# Editing a minibinder for an ISXO2-like transposase domain

The surface the binder covers is mostly helical, drawn from the beginning and the far end of the target chain, and it mixes aromatic, aliphatic and polar side chains. The target is an ISXO2-like transposase domain-containing protein from the Patescibacteria group, possibly just one domain of it. All structures and outcomes here are computed predictions, and none comes from an assay.

Target sequence: MSLRTFWALLWCWTQKIPVLQTNQLCHVSEKTVYYWFRQFCLHLPDLEPILQGKVQMDEAYFRSLSLIMAKQVGSKKLAHQMIFKNSVDKQEAANFLFQYIQPKSVLQTDGAGIYQGINQWWQVRPKKDIHKRWEFELTSEIEGMFGNLRTFIRRMYHHATPEYLPEYVSEFCLRFSSPEIFVSPNNYLEKTLRPVPTC

Starting binder, 77 residues: NLSSQFRAMFEFLRSLFSQLRSLPFMRGLSEDSPRYRRLVDEFFFFPFDYFGDKSDVPDPEEQAEFFRRFLERIRRQ

Predicted structure:
Amino acid sequence: MSLRTFWALLWCWTQKIPVLQTNQLCHVSEKTVYYWFRQFCLHLPDLEPILQGKVQMDEAYFRSLSLIMAKQVGSKKLAHQMIFKNSVDKQEAANFLFQYIQPKSVLQTDGAGIYQGINQWWQVRPKKDIHKRWEFELTSEIEGMFGNLRTFIRRMYHHATPEYLPEYVSEFCLRFSSPEIFVSPNNYLEKTLRPVPTC
Amino acid sequence: NLSSQFRAMFEFLRSLFSQLRSLPFMRGLSEDSPRYRRLVDEFFFFPFDYFGDKSDVPDPEEQAEFFRRFLERIRRQ
């Protein structure tokens, strides 16, 4: 594959050109496009945000996987965790909170049962309190994020296997939190080609 | 195969970018400075202009010649 074709593939990917259009534009097979788009995802930096203040979170379920997602209200800070089963238990929910959410934050969530016993660290606001105007708006934001995620995967990749789903979720979250990486191939290359620590 | 092509491409670009960043005149530049950004932008476009139609990643000798030509171009500025 030529360097010109590599650049064209990267440009299409940064601009969210779907795989099935990219293969026609770049004159390569669908398989080649899927492979290179996955490689571009795998070289993205890991974000480890710490969310605070008012945080909206919820869970989404895919056939064999679960996804915990949290968004800080009023910012582009977004945290996520894949769970490699179709349910989320209390320990997995707690581990996510300890890793990504600052203590004393106010959590708006729809999954009240798995968040029992954590009120000593976070203020949990179950869905049943959603009738309050501000809590309704917070819940609507995270539901919108899950809808946007499903649309993104369907448009860009058509579908996701359990192997690829975590990578597509990470890409979606990073496109939301750090859109500057995706402005051009130059921005992506500058952020991804820095020397990687050995070990 | 696709795995070897991808690895070769990324290692090629990573090696060239590492060499660029190690140059004395790059070490003192802020990443936000106009000169730094211009040099990096020119660097990322130059291999695509120079090797654009080559079907494989350049071998080490071709890469060394490319880098010498890039440095010569930069010195004229």

Every edit is made in the binder, and each design is compared with the baseline, the best design so far. The first baseline is the starting binder, which the prediction cannot place confidently on the target.

1. Is a design with F to L at position 6 and D to E at position 41 predicted to bind less well than the baseline? Yes, less well. The edits shrink a hydrophobic side chain in helix 1 and lengthen an acid in helix 2. Neither version docks reliably, so contacts cannot explain the drop. The baseline stays.

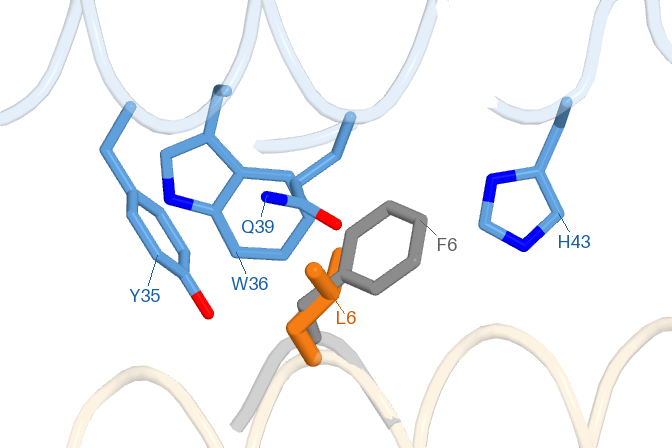
F to L at position 6 near target Y35, W36, Q39 and H43, with the old side chain gray, the new one orange and target residues blue. In every panel, a dashed line is a polar contact in that particular model; some don't hold up in repeat predictions, and the text doesn't count them.

2. Do F to K at position 10, R to F at position 14 and F to Y at position 51 give the target a stronger predicted partner? No, a weaker one. Helix 1 trades a ring for a charge and a charge for a ring, while helix 2 gains a hydroxyl. The placement remains uncertain, leaving no contacts to compare, and the edits are dropped.

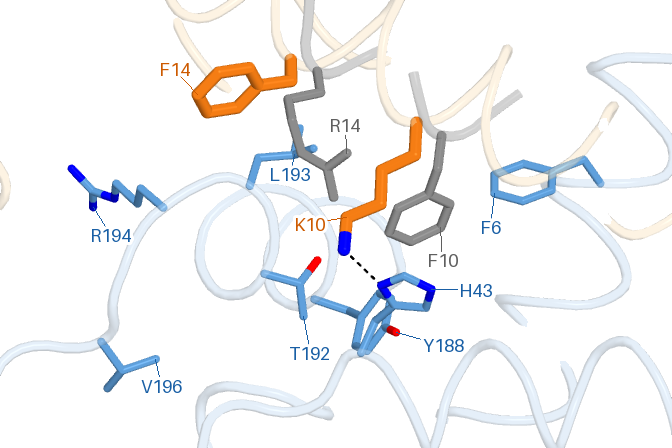
F to K at position 10 and R to F at position 14, with target F6, H43, Y188, L193 and R194.

3. Would S to A at position 3 and F to L at position 45 help or hurt the modelled interaction? They help, and the binder now settles into a defined position. The backbone of its A3 hydrogen-bonds to target Y35, while its L45, in helix 2, grazes target W7 and N186. Alanine may steady helix 1, or leucine may fit more easily than the ring. Both enter the baseline.

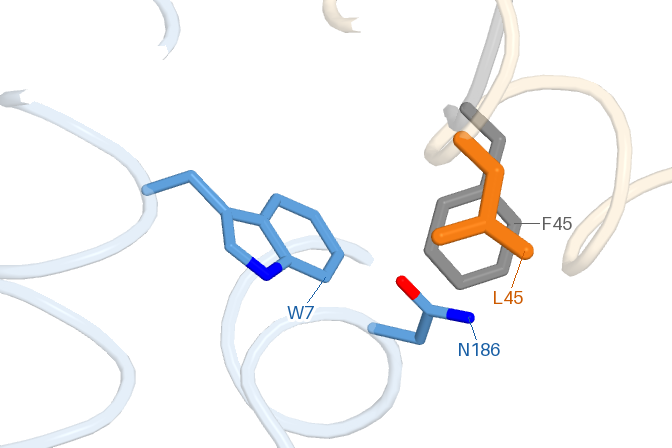
F to L at position 45, beside target W7 and N186.

4. Does L to F at position 20 make the binder less effective in the prediction? No, more effective. Neither side chain at this helix 1 position keeps contact with the target, so the interface offers no explanation. The ring may improve packing within the binder. The edit is kept.

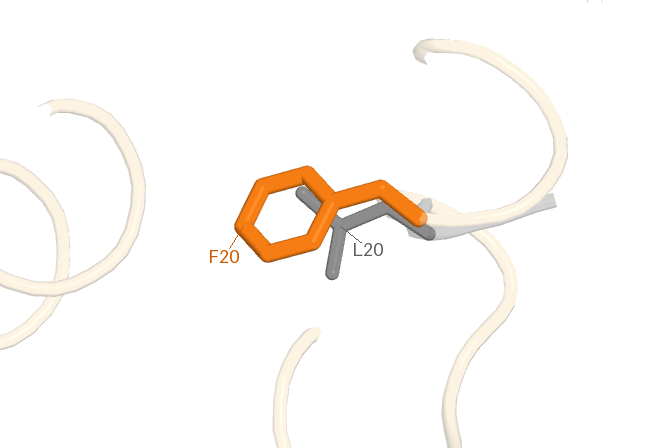
L to F at position 20, with no target residue near enough to draw.

5. Does L to D at position 45 enhance predicted affinity? Yes, it does. The leucine has no lasting target contact in the baseline, whereas aspartate hydrogen-bonds to target N186, suggesting that this spot suits a short polar acceptor. Packing shifts too: binder F44 gains target W7 and binder F48 gains target R4, while binder F12, F48 and F51 leave target L3. D45 joins the baseline.

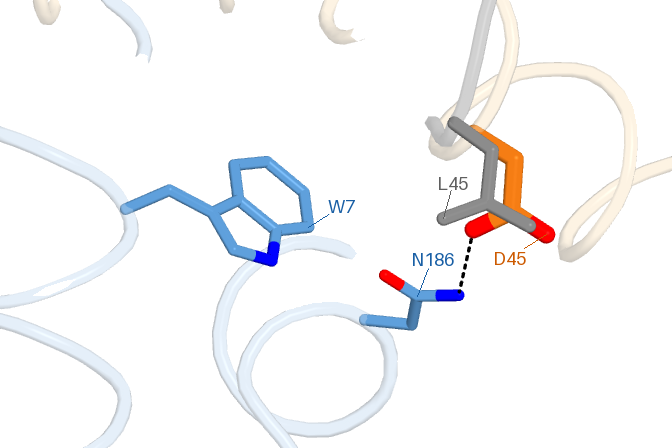
L to D at position 45, beside target W7 and N186.

6. Is a design with F to L at position 10, F to Y at position 17 and F to Y at position 44 expected to bind less well? Yes, far less well, and it no longer docks convincingly. In the baseline all three rings lie against target L193. Binder F10 also meets target H43 and T192, binder F17 meets target E190, and binder F44 meets target W7, N186, L189 and E190. Lost bulk or buried hydroxyls could spoil this cluster, though no single edit can be blamed. All are discarded.

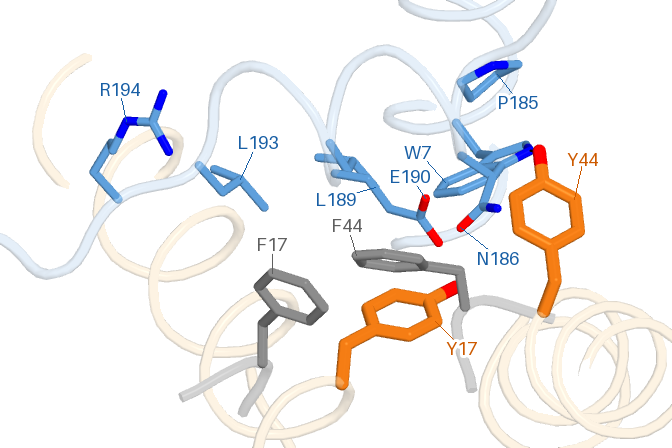
F to Y at positions 44 and 17, with target W7, N186, L189, E190 and L193.

7. Do L to V at position 2 and D to H at position 41 make a stronger predicted partner? No, a much weaker one. Binder position 2 keeps target Y35 and exchanges target T32 for W36. Binder H41 hydrogen-bonds to target N186, as the aspartate does. Elsewhere, binder A3 and S55 gain contacts, but the salt bridge from binder R37 to target E190 disappears. That loss may contribute, although the contacts hardly account for so large a fall. The baseline stands.

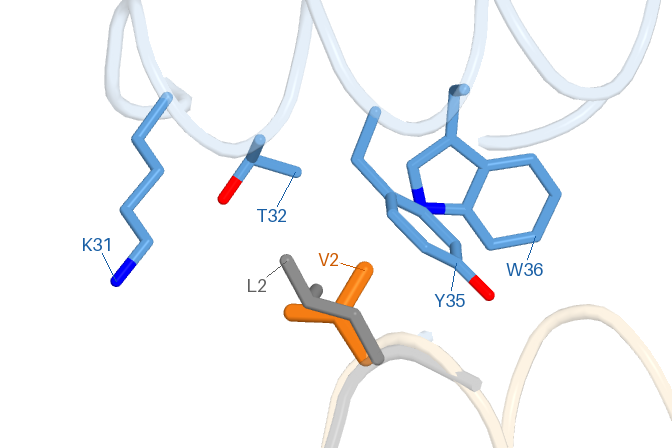
L to V at position 2, with target K31, T32, Y35 and W36.

8. Would R to L at position 37, F to H at position 44 and F to Y at position 48 help or hurt predicted binding? They hurt badly, and the binder's placement becomes uncertain. In helix 2, leucine cannot replace R37's salt bridge to target E190. Histidine puts polarity where F44 covers target W7, L189 and L193, and tyrosine adds a hydroxyl where F48 rests on target R4 and W7. Any of these could be costly, and none is kept.

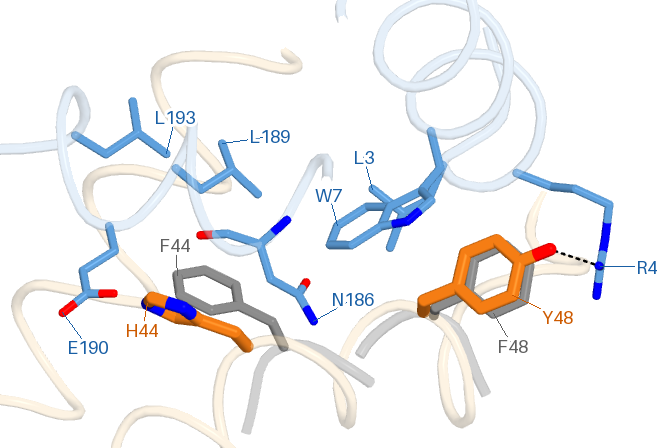
F to H at position 44 and F to Y at position 48, with target R4, W7, L189 and L193.

9. Do Q to E at position 5, F to W at position 10 and G to A at position 52 make the modelled binder less effective? No, more effective. Binder W10 retains the old ring's contacts with target H43, T192 and L193, reaches target Y188 and L189, and hydrogen-bonds to H43. The larger ring, with its NH donor, seems to fill this site better. Binder E5 hydrogen-bonds to the backbone of target M1, which glutamine only brushes. In the binder's loop, A52 keeps a backbone hydrogen bond to target R4 and adds packing against it. The three enter the baseline together, despite binder E31 now sitting near the like charge of target E190.

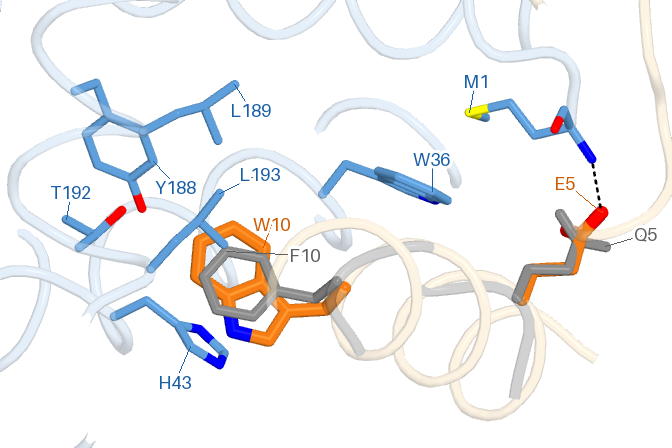
F to W at position 10 and Q to E at position 5, with target M1, H43, Y188, L189 and L193.

10. Does L to Q at position 2 enhance computed affinity? No, it is comparable. Leucine lies against target K31, T32 and Y35, while glutamine keeps only Y35. The other two contacts apparently add little. The baseline retains leucine.

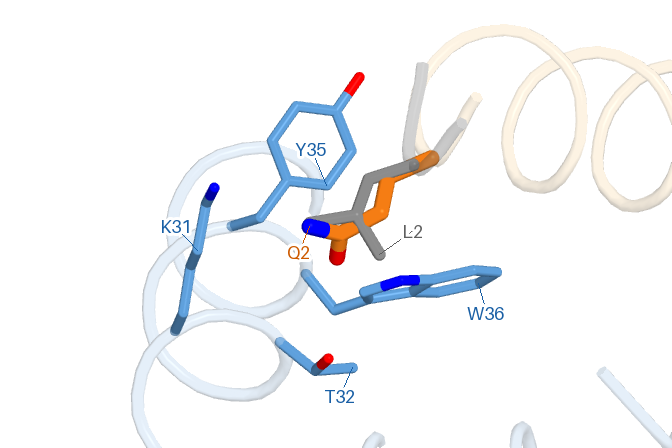
L to Q at position 2, with target K31, T32, Y35 and W36.

11. Is a design with R to E at position 21 and Y to H at position 36 predicted to bind less well? Yes, less well. Binder E21, in helix 1, turns a repulsion with target R194 into a salt bridge. In helix 2, however, Y36 hydrogen-bonds to target E190 and R194, and the shorter histidine scarcely reaches them. Losing those bonds plausibly outweighs the better charge pairing. Both edits are dropped.

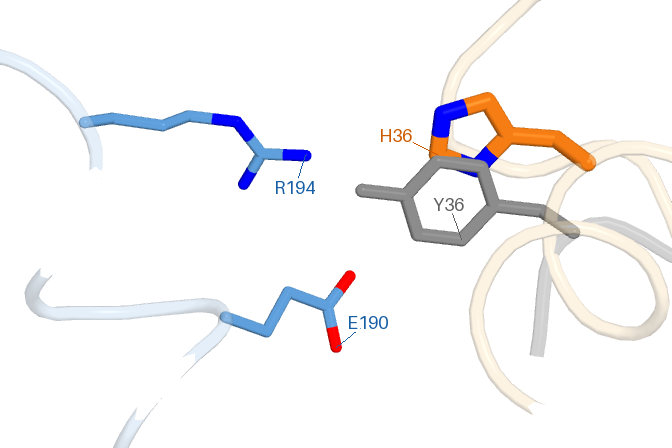
Y to H at position 36, beside target E190 and R194.

12. Do L to S at position 2 and M to N at position 9 give a stronger predicted partner? No, a weaker one. Binder S2 exchanges leucine's packing for a hydrogen bond to target T32. Binder N9 still touches target L3 and F6, as methionine does, and hydrogen-bonds to the backbone of target M1. The new bonds may not repay the cost of placing an amide against hydrophobic residues. The baseline is unchanged.

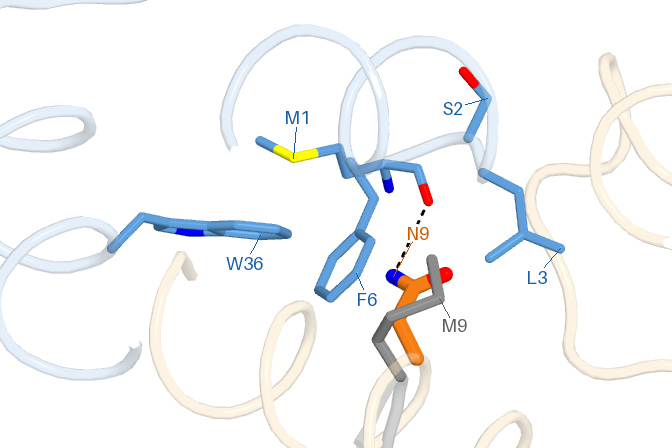
M to N at position 9, with target M1, L3, F6 and W36.

13. Would F to V at position 6 and D to G at position 53 help or hurt the modelled interaction? They hurt. Binder F6 spans target W36, Q39, F40 and H43, and valine loses the last two while picking up Y35. Glycine removes the binder loop's salt bridge to target R4. Binder W10 also shifts from target Y188, L189 and T192 toward target F6 and W36, so the ring at position 6 may help seat its neighbor. Neither edit is kept.

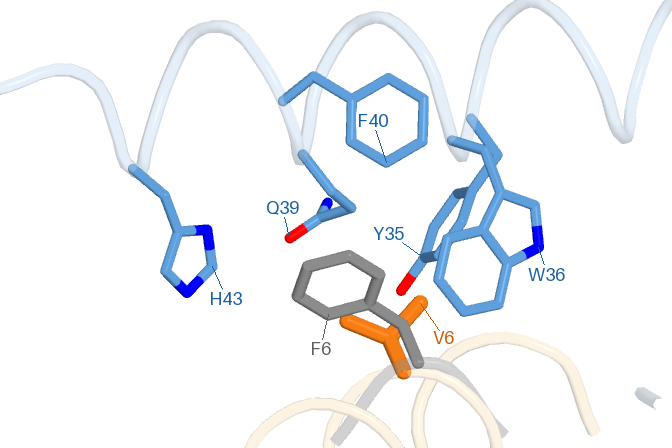
F to V at position 6, with target Y35, W36, Q39, F40 and H43.

14. Do R to M at position 14 and D to H at position 45 make the binder less effective in the prediction? Yes, less effective. Binder M14 lies against target L193 and R194, where arginine only skims L193. Binder H45, though, loses aspartate's hydrogen bond to target N186. This fits the earlier preference for aspartate, without isolating it. The baseline stays.

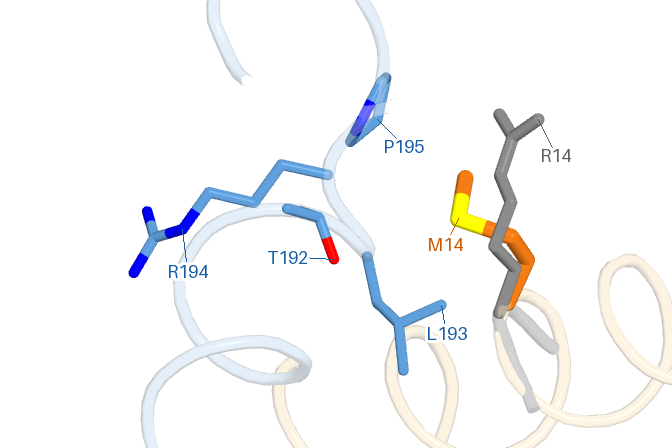
R to M at position 14, with target T192, L193, R194 and P195.

15. Do D to S at position 49 and S to T at position 55 enhance predicted affinity? Yes, they do. Position 49, in helix 2, has no lasting target contact either way. In the binder's loop, S55 just grazes target M1, whereas T55 rests on target S2, perhaps through its added methyl group. Binder E5 also gains packing on target M1. Both edits are kept.

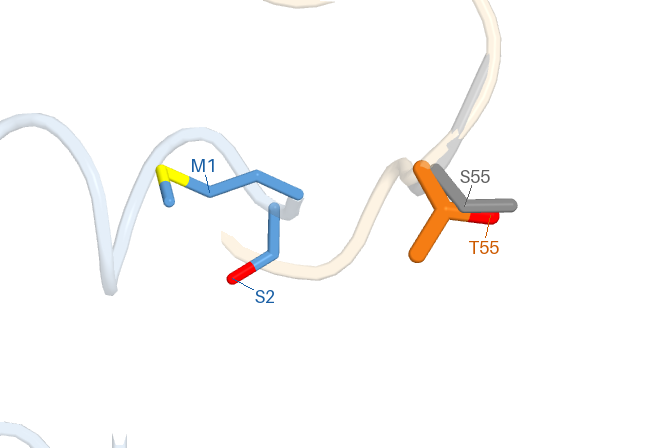
S to T at position 55, beside target M1 and S2.

Design 15 is the best overall, with a confidently modelled interface and far better predicted binding than the start. It carries A3, E5, W10, F20, D45, S49, A52 and T55.

Final binder: NLASEFRAMWEFLRSLFSQFRSLPFMRGLSEDSPRYRRLVDEFFDFPFSYFADKTDVPDPEEQAEFFRRFLERIRRQ

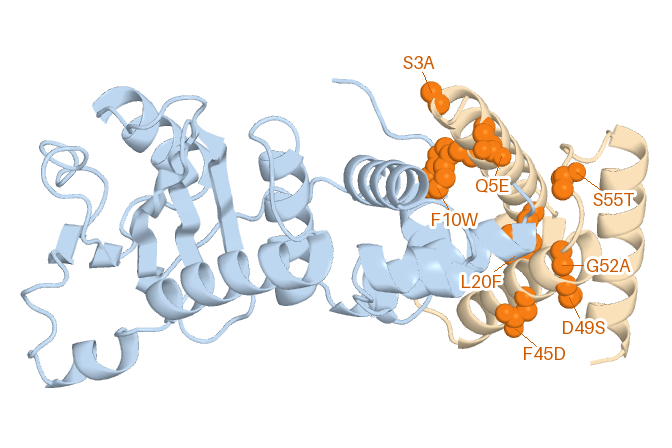
The final complex, with the target pale blue, the binder pale orange and side chains that differ from the start as orange spheres.

The predictions favor a large nonpolar center on the binder. F6 covers target W36 and F40, W10 fits between target H43 and L189, and M9 lies against target L3 and F6. Binder F17, F44 and F48 extend that cover over target L193, L189 and W7.

Around the center, they favor matched polar groups: binder Y36 and R37 for target E190, a short acid at position 45 for target N186, E5 for the backbone of target M1, and D53 for target R4. Small side chains at binder positions 52 and 55 sit against the start of the target chain, and position 2 tolerates glutamine.

The predictions discourage shrinking the central rings, making the center more polar, or giving up the bonds to target E190, N186 and R4. Most of that evidence comes from combined edits, so it speaks more firmly for the pattern than for any one residue.